# Fitting a minibinder to a GreA/GreB-family protein

Burying a hydrophobic side chain is usually favorable, but burying a polar group costs it its water. A binder faces both effects at this site, where aliphatic and aromatic residues lie among charged side chains and backbone polar groups. The target is a GreA/GreB C-terminal domain-containing transcription elongation factor from the Parcubacteria group.

Target sequence: MNQERKKVLLNRLGKYLVQSRENADRSQKTLQYYAEQALSSWSIAGERKHAETELKLTQGLLEKAQMIRREVTASSEASLVRVFPPCFVVIELEGNKKKENRFYFLEVGSQIPGLKMISPSSPLGQAILNKRVGEHFSCEVETATISGTIKKIE

Starting binder, 94 residues: SRRRRRRRAVIKGLEESEDTYTLYVLVREDDESRRYRAVVNRYNGSVEVERLGGEEELEDEELEEEYYLFLLSGDPEEVEEIKRRVIARIEEEE

Computed backbone of the complex, before any changes:
Amino acid sequence: MNQERKKVLLNRLGKYLVQSRENADRSQKTLQYYAEQALSSWSIAGERKHAETELKLTQGLLEKAQMIRREVTASSEASLVRVFPPCFVVIELEGNKKKENRFYFLEVGSQIPGLKMISPSSPLGQAILNKRVGEHFSCEVETATISGTIKKIE
Amino acid sequence: SRRRRRRRAVIKGLEESEDTYTLYVLVREDDESRRYRAVVNRYNGSVEVERLGGEEELEDEELEEEYYLFLLSGDPEEVEEIKRRVIARIEEEE
């Protein structure tokens, strides 16, 4: 991944990781509170189950963010000829507006708030993998066919 | 099966913010259409649902395009989980 893109991504990941740790800590405390109270009320038992579900989600998001940081940190800064994760990719979609879309393409295919990301397991990720700048791609989702061109790889 | 008319839920659009996904859902059952806004918290996964007024089908090309980009770029398991959570929460509202 290009050095400048890597720096930007790591900075935003750092901010997200702080928030994710706070969210997971809060979820843990909420679960502990309701677990201690659950012996007294059926309504608290329902709230405990909700808190368990929330904790699993917030811990999972934290773990995925940590995995993404490790992937980005370990990534090569060498120039790429073909789209291959981890990288930054710009695509131009076919259509009236010729809209450009900018994504981080990472092996850990999780979404991070505030960042546009492509999962390698996604239709778009599979359609652009190994493509060169200037090459066309096409993929299908539900009732739509989306096509475009690789504009830049960093 | 005991109900011949099945409820069909179709996601019509998505709006992404830093903190949330907002999904717009049309539910069709027989001759009725109901529209919902579902707000998914991206940090804890909670879903809040609001029934929308109006009788016309929700149409917004930008929201639809963002929904398709979400489907195209996201991990399939994560995308389906978000869709499932939204649908389940709407069913609870009804």

All structures and binding changes here are computed, and none has been checked by experiment. Each trial places substitutions on the parent, the best binder so far, which is replaced only after a predicted gain.

## Trial 1: E64I+L69M

What happens when the binder's first helix takes an isoleucine and a methionine?

Result: Computed binding goes up, and this design becomes the parent. Binder position 64 has no lasting target contact as either residue. L69 only grazes target L93 and N101, and the flexible M69 also brushes L124. Nearby, binder E61 and E62 settle against target K97, and binder E65 trades a salt bridge with K99 for contact with N96. These shifts do not clearly explain the gain or single out either substitution.

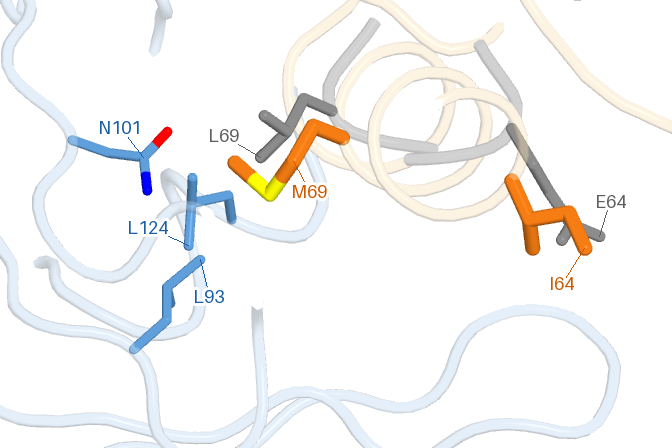
E64I+L69M near target L93, N101 and L124, with old side chains in gray, new ones in orange and target residues in blue. The close-ups each come from a single predicted structure, whose polar contacts are dashed; some don't hold up in repeat predictions, and the text doesn't count them.

## Trial 2: E65Q+L71Y

How does the same helix respond to an amide and an aromatic ring?

Result: The pair is expected to hurt. Binder E65 lies against target N96 and hydrogen-bonds to the K97 backbone, whereas neutral Q65 merely skims L93. Binder L71 rests on target V141 and E142, but Y71 keeps only V141. Binder E61 and E62 also leave target K97, so the cost could come from either site.

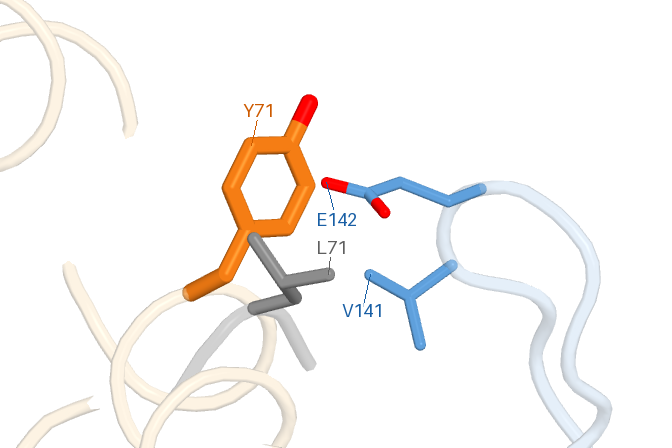
L71Y beside target V141 and E142.

## Trial 3: Y43E+E65D

What do an acid in a binder loop and a shorter acid in the first helix do?

Result: The modelled interaction gets weaker. Binder Y43 lies against target P113, a natural partner for an aromatic face, while E43 contacts Q19 instead. Binder D65, a methylene shorter than glutamate, loses target N96 and K97. Lost ring packing and lost reach are both plausible causes.

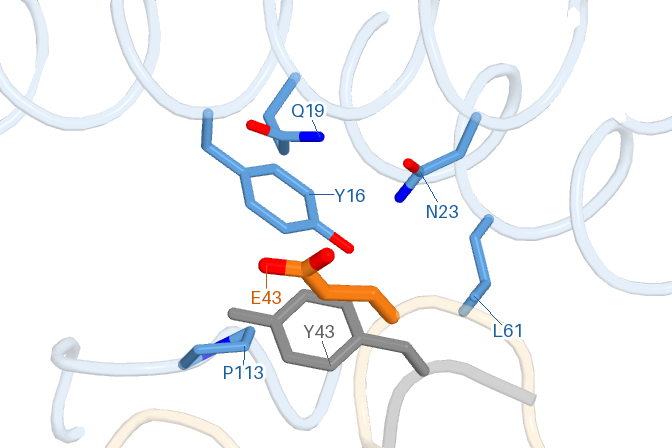
Y43E with target Y16, Q19, N23 and P113.

## Trial 4: E16F+L71V

How does the binder fare with phenylalanine in its first strand and valine in its first helix?

Result: This is a predicted loss. Binder E16 forms a salt bridge with target K116, which uncharged F16 cannot make, and the ring barely reaches Q111. The shorter binder V71 holds target V141 but releases E142. The two effects cannot be separated here.

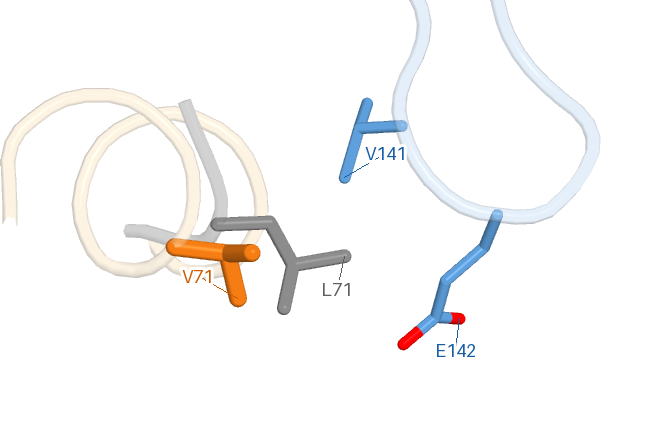
L71V next to target V141 and E142.

## Trial 5: Y43L+L71F

What if a loop position goes from aromatic to aliphatic while a helix position does the reverse?

Result: The exchange is predicted to destabilize the complex. Binder L43 keeps tyrosine's contact with target P113 and also meets Y16 and Q19. Binder F71 retains target V141 without E142, and binder E61 loses its salt bridge to K97. Leucine still finds partners at 43, so the contacts do not establish a need for a ring there.

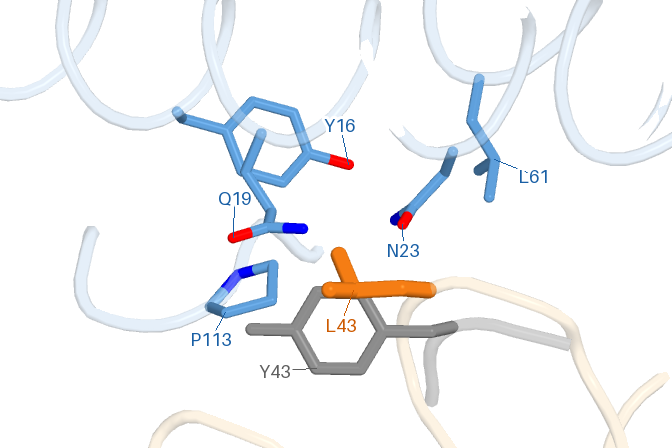
Y43L among target Y16, Q19, N23 and P113.

## Trial 6: E62Q+E78K

What follows from neutralizing an acid in the first helix and reversing one in the second?

Result: Computed binding goes down. Binder E78 pairs with target K64 and hydrogen-bonds to S110, whereas K78 puts a positive charge near that lysine. Repulsion is a likely contributor. However, binder Q62 also gives up glutamate's contact with target K97, and the salt bridge from binder E16 to K116 disappears.

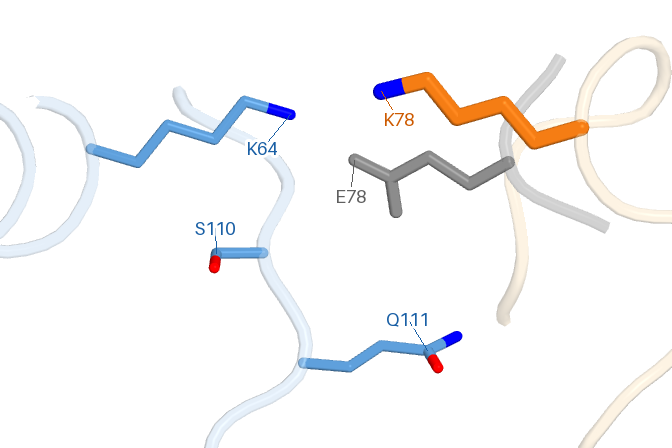
E78K with target K64, S110 and Q111.

## Trial 7: L71A+P76S

How do smaller side chains in the two helices affect the complex?

Result: They are expected to hurt. Binder A71 only brushes target P123 and V141, where leucine rests firmly on V141 and E142. At the start of the second helix, binder P76 and S76 both just skim target S121 and P123. Reduced packing or the loss of proline's rigidity could be responsible.

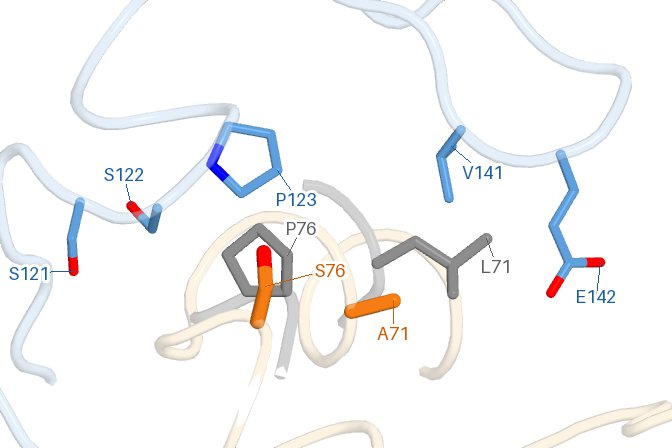
L71A+P76S near target S121, P123, V141 and E142.

## Trial 8: L72A+S73V

What happens at the end of the first helix when one side chain shrinks and its neighbor turns hydrophobic?

Result: The modelled interaction gets stronger, and this design becomes the parent. Binder A72 gives up leucine's packing against target C139, V141 and I146 but keeps the backbone-to-backbone hydrogen bond with L124. Binder S73 makes only glancing contacts, while V73 nestles against target F103, Q111 and I118 and hydrogen-bonds to Q111 through its backbone.

Valine's branched hydrocarbon suits those phenylalanine and isoleucine neighbors, and the smaller alanine may let the helix settle to reach them. This is an inference, since neither substitution is tested alone. Elsewhere, binder Y68 gains a hydrogen bond to target T143, while binder E61 and E62 leave K97.

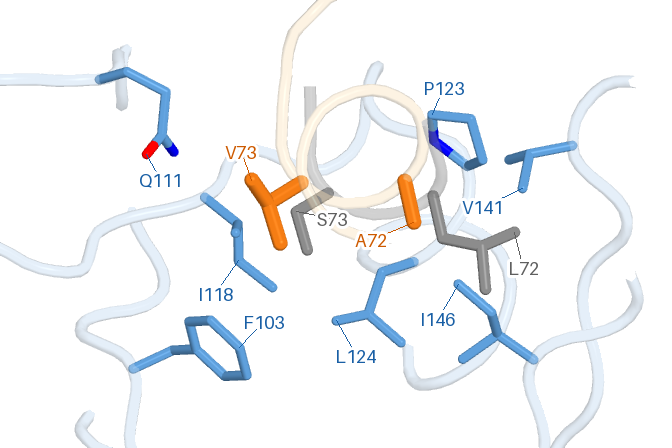
L72A+S73V among target F103, Q111, I118, L124, V141 and I146.

## Trial 9: S33E+G74A

What comes of an acid in the third strand and a methyl group in the loop between the helices?

Result: Computed binding holds level. Binder position 33 stays clear of the target. Binder A74 leans on target Q111, which glycine only grazes, but binder D75 loses its hydrogen bond to S121. These small changes may cancel.

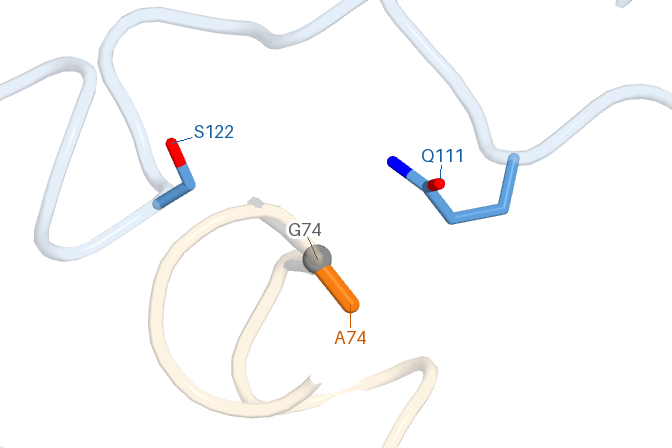
G74A beside target Q111 and S122.

## Trial 10: Y68E+E77K

How does the binder respond to a new acid in the first helix and a new base in the second?

Result: Little change is predicted. Binder Y68 covers target V141 and A144 and hydrogen-bonds to T143, while E68 keeps only A144. Binder position 77 has no lasting contact with either charge. The tyrosine may contribute less than its contacts suggest.

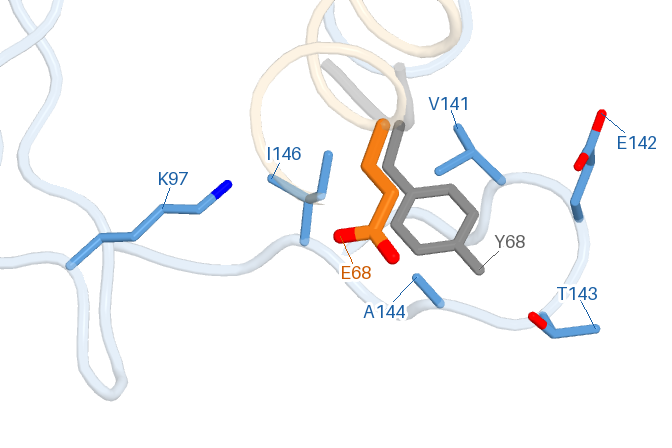
Y68E with target V141, T143 and A144.

## Trial 11: N44T+S46R

What do threonine in a loop and arginine in the fourth strand change?

Result: The modelled interaction stays about the same. Binder T44 sits against target E54 as asparagine does, so either small polar side chain seems to serve. Neither serine nor arginine at binder position 46 engages the target.

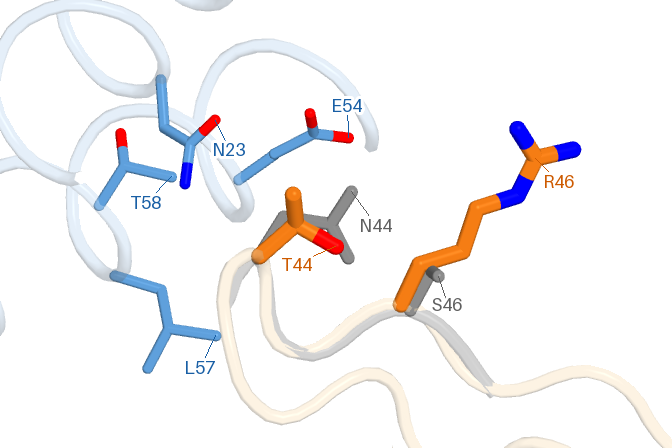
N44T+S46R near target N23, E54, L57 and T58.

## Trial 12: E65D+E78N

What if both helices exchange a glutamate for a shorter side chain?

Result: The pair is expected neither to help nor to hurt. In this parent, binder E65 only grazes target N96, so D65 has little to lose. Binder N78 replaces glutamate's hydrogen bond to target S110 with one to K64, suggesting that a neutral polar group can stand in for the acid.

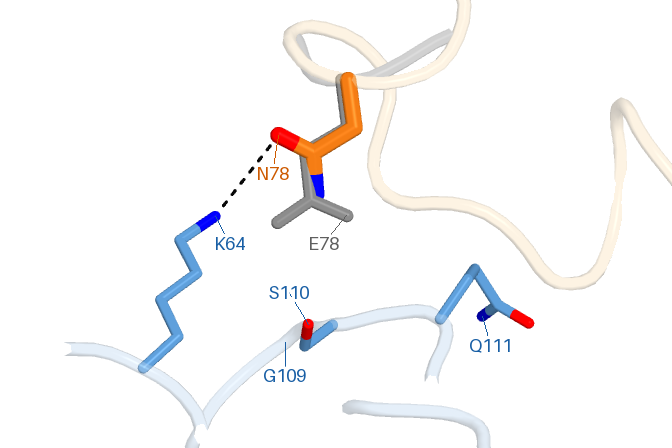
E78N with target K64, S110 and Q111.

## Trial 13: E16S+E78D

What is the effect of serine in the first strand and aspartate in the second helix?

Result: There is no clear predicted gain or loss. Binder S16 gives up the salt bridge to target K116, while binder D78 forms one with K64 in place of the S110 hydrogen bond. One ion pair may offset the other, or both may be worth little.

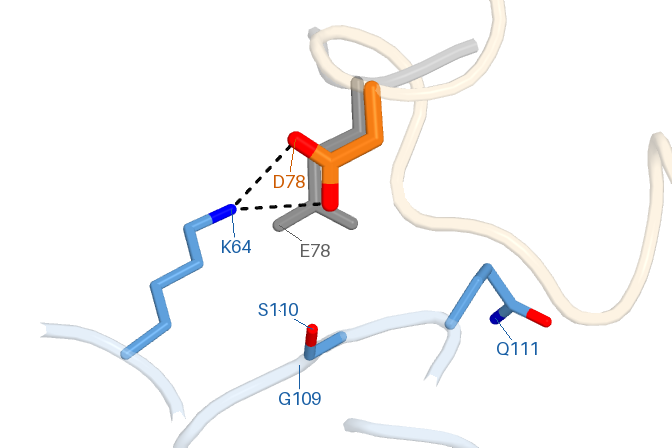
E78D near target K64, S110 and Q111.

## Trial 14: E18R+L71M

How does a charge reversal in a loop combine with methionine in the first helix?

Result: Computed binding barely moves. Binder E18 lies against target G114, and the longer R18 reaches P113 too. Both partners are uncharged, which may explain the tolerance. Binder M71 preserves leucine's contacts with target V141 and E142.

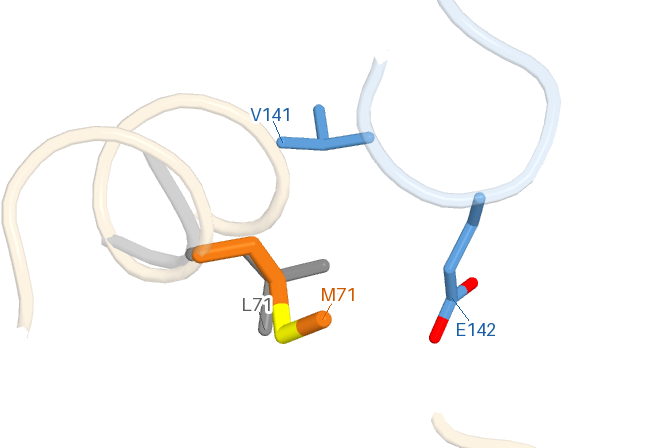
L71M beside target V141 and E142.

## Trial 15: E18N+Y67F

What happens when the loop acid becomes an amide and a first-helix tyrosine loses its hydroxyl?

Result: The predicted stability of the complex is essentially unchanged. Binder N18 just brushes target P113 and G114. Binder F67 cannot make tyrosine's hydrogen bond to target E142 and scarcely touches it. That bond may be worth little more than the bonds to water it replaces.

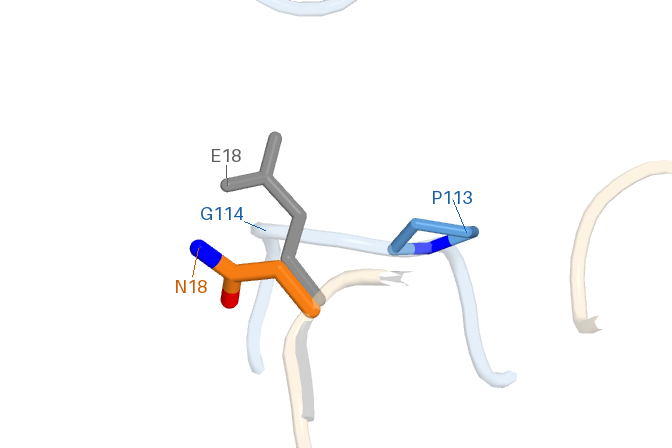
E18N next to target P113 and G114.

## Trial 16: Y21L+A72N

What do leucine in the second strand and asparagine near the end of the first helix do?

Result: The predicted loss is large. Binder N72 loses alanine's backbone hydrogen bond with target L124 and only skims S122, P123, L124, V141 and I146. A polar amide probably fits poorly in this mostly hydrophobic spot, which accommodates both leucine and alanine. Binder Y21 merely grazes target Q111 and L21 has no lasting contact, but that substitution could still disturb the binder's fold.

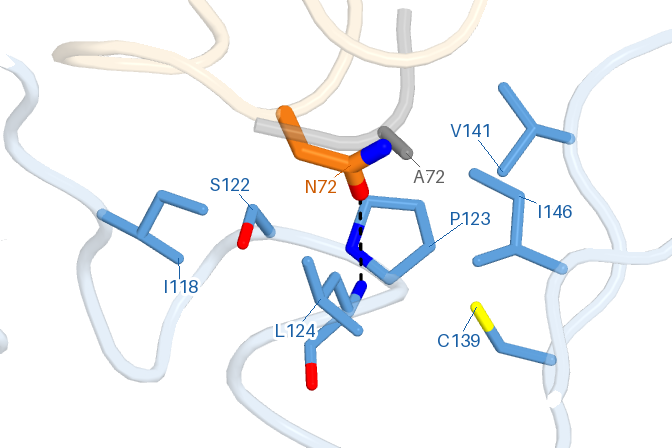
A72N among target S122, P123, L124, V141 and I146.

## Trial 17: R42Y+E78M

How does the binder fare when charged residues in a loop and the second helix become tyrosine and methionine?

Result: This combination is predicted to destabilize the complex. Binder R42 rests on target P113 and hydrogen-bonds to the I112 backbone. Y42 keeps P113, adds L61 and Q111, and bonds to the Q111 backbone instead. Binder M78 trades the hydrogen bond to target S110 for packing on Q111. Binder Y43 loses target P113 and binder V73 loses its bond to Q111, so the new packing may displace better contacts.

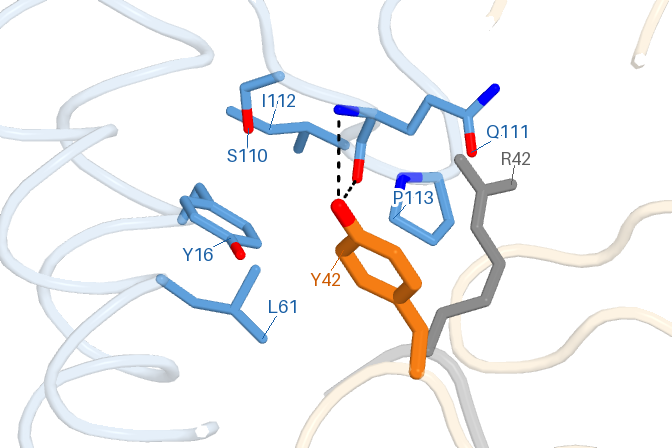
R42Y with target L61, Q111, I112 and P113.

## Trial 18: Y68A+L71S

What follows when two large side chains in the first helix become small ones?

Result: The modelled interaction is about as strong as before. Binder A68 only brushes tyrosine's partners, target V141, T143 and A144. Binder S71 keeps target V141 but not E142. Renewed contacts from binder E65 to target N96 and K97 may compensate. This also cautions against blaming position 71 alone for the earlier predicted losses.

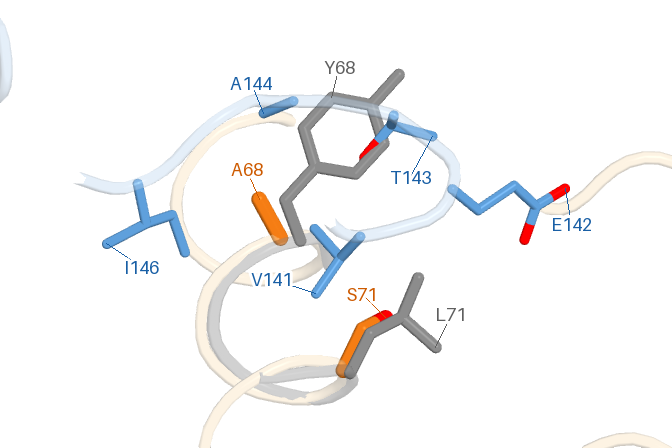
Y68A+L71S with target V141, E142, T143 and A144.

## The resulting design

The best design comes from trial 8 and carries E64I+L69M+L72A+S73V. Its predicted gain over the starting binder is large, and its interface is modelled with confidence.

Final binder: SRRRRRRRAVIKGLEESEDTYTLYVLVREDDESRRYRAVVNRYNGSVEVERLGGEEELEDEELIEEYYMFLAVGDPEEVEEIKRRVIARIEEEE

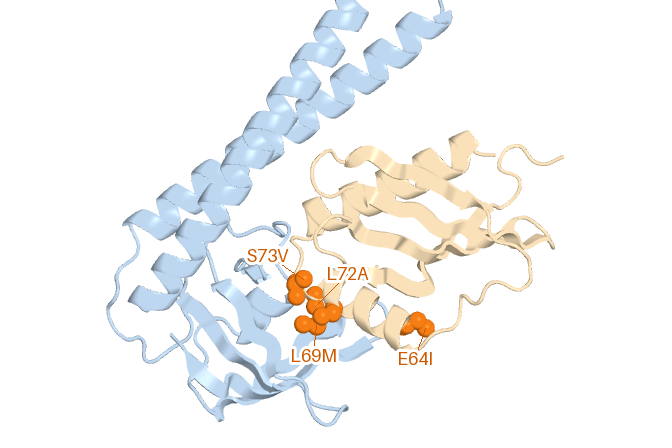
The whole final complex, with the target in pale blue, the binder in pale orange and side chains that differ from the start as orange spheres.

## What this target wants from a binder

The predictions favor a close hydrophobic fit at the end of the binder's first helix. Binder M69 rests on target L93 and F103, a small A72 holds the backbone hydrogen bond to L124, and a branched V73 meets F103, Q111 and I118. Because substitutions come in pairs, their individual shares remain uncertain.

Around this core, the predictions favor keeping binder R42 and Y43 against target P113, and an acid or amide at binder position 78 near target K64 and S110. Leucine or methionine at binder position 71 covers target V141 and E142, although serine is tolerated alongside Y68A. Binder positions 18, 44, 67 and 68 touch the target but accept the alternatives tried with little computed change.

The main things to avoid are asparagine at binder position 72, which accompanies the largest predicted loss, and lysine or methionine at 78. Aromatic rings at 16, 42 or 71, and replacements for Y43, also appear only in designs with weaker predicted binding than their parent.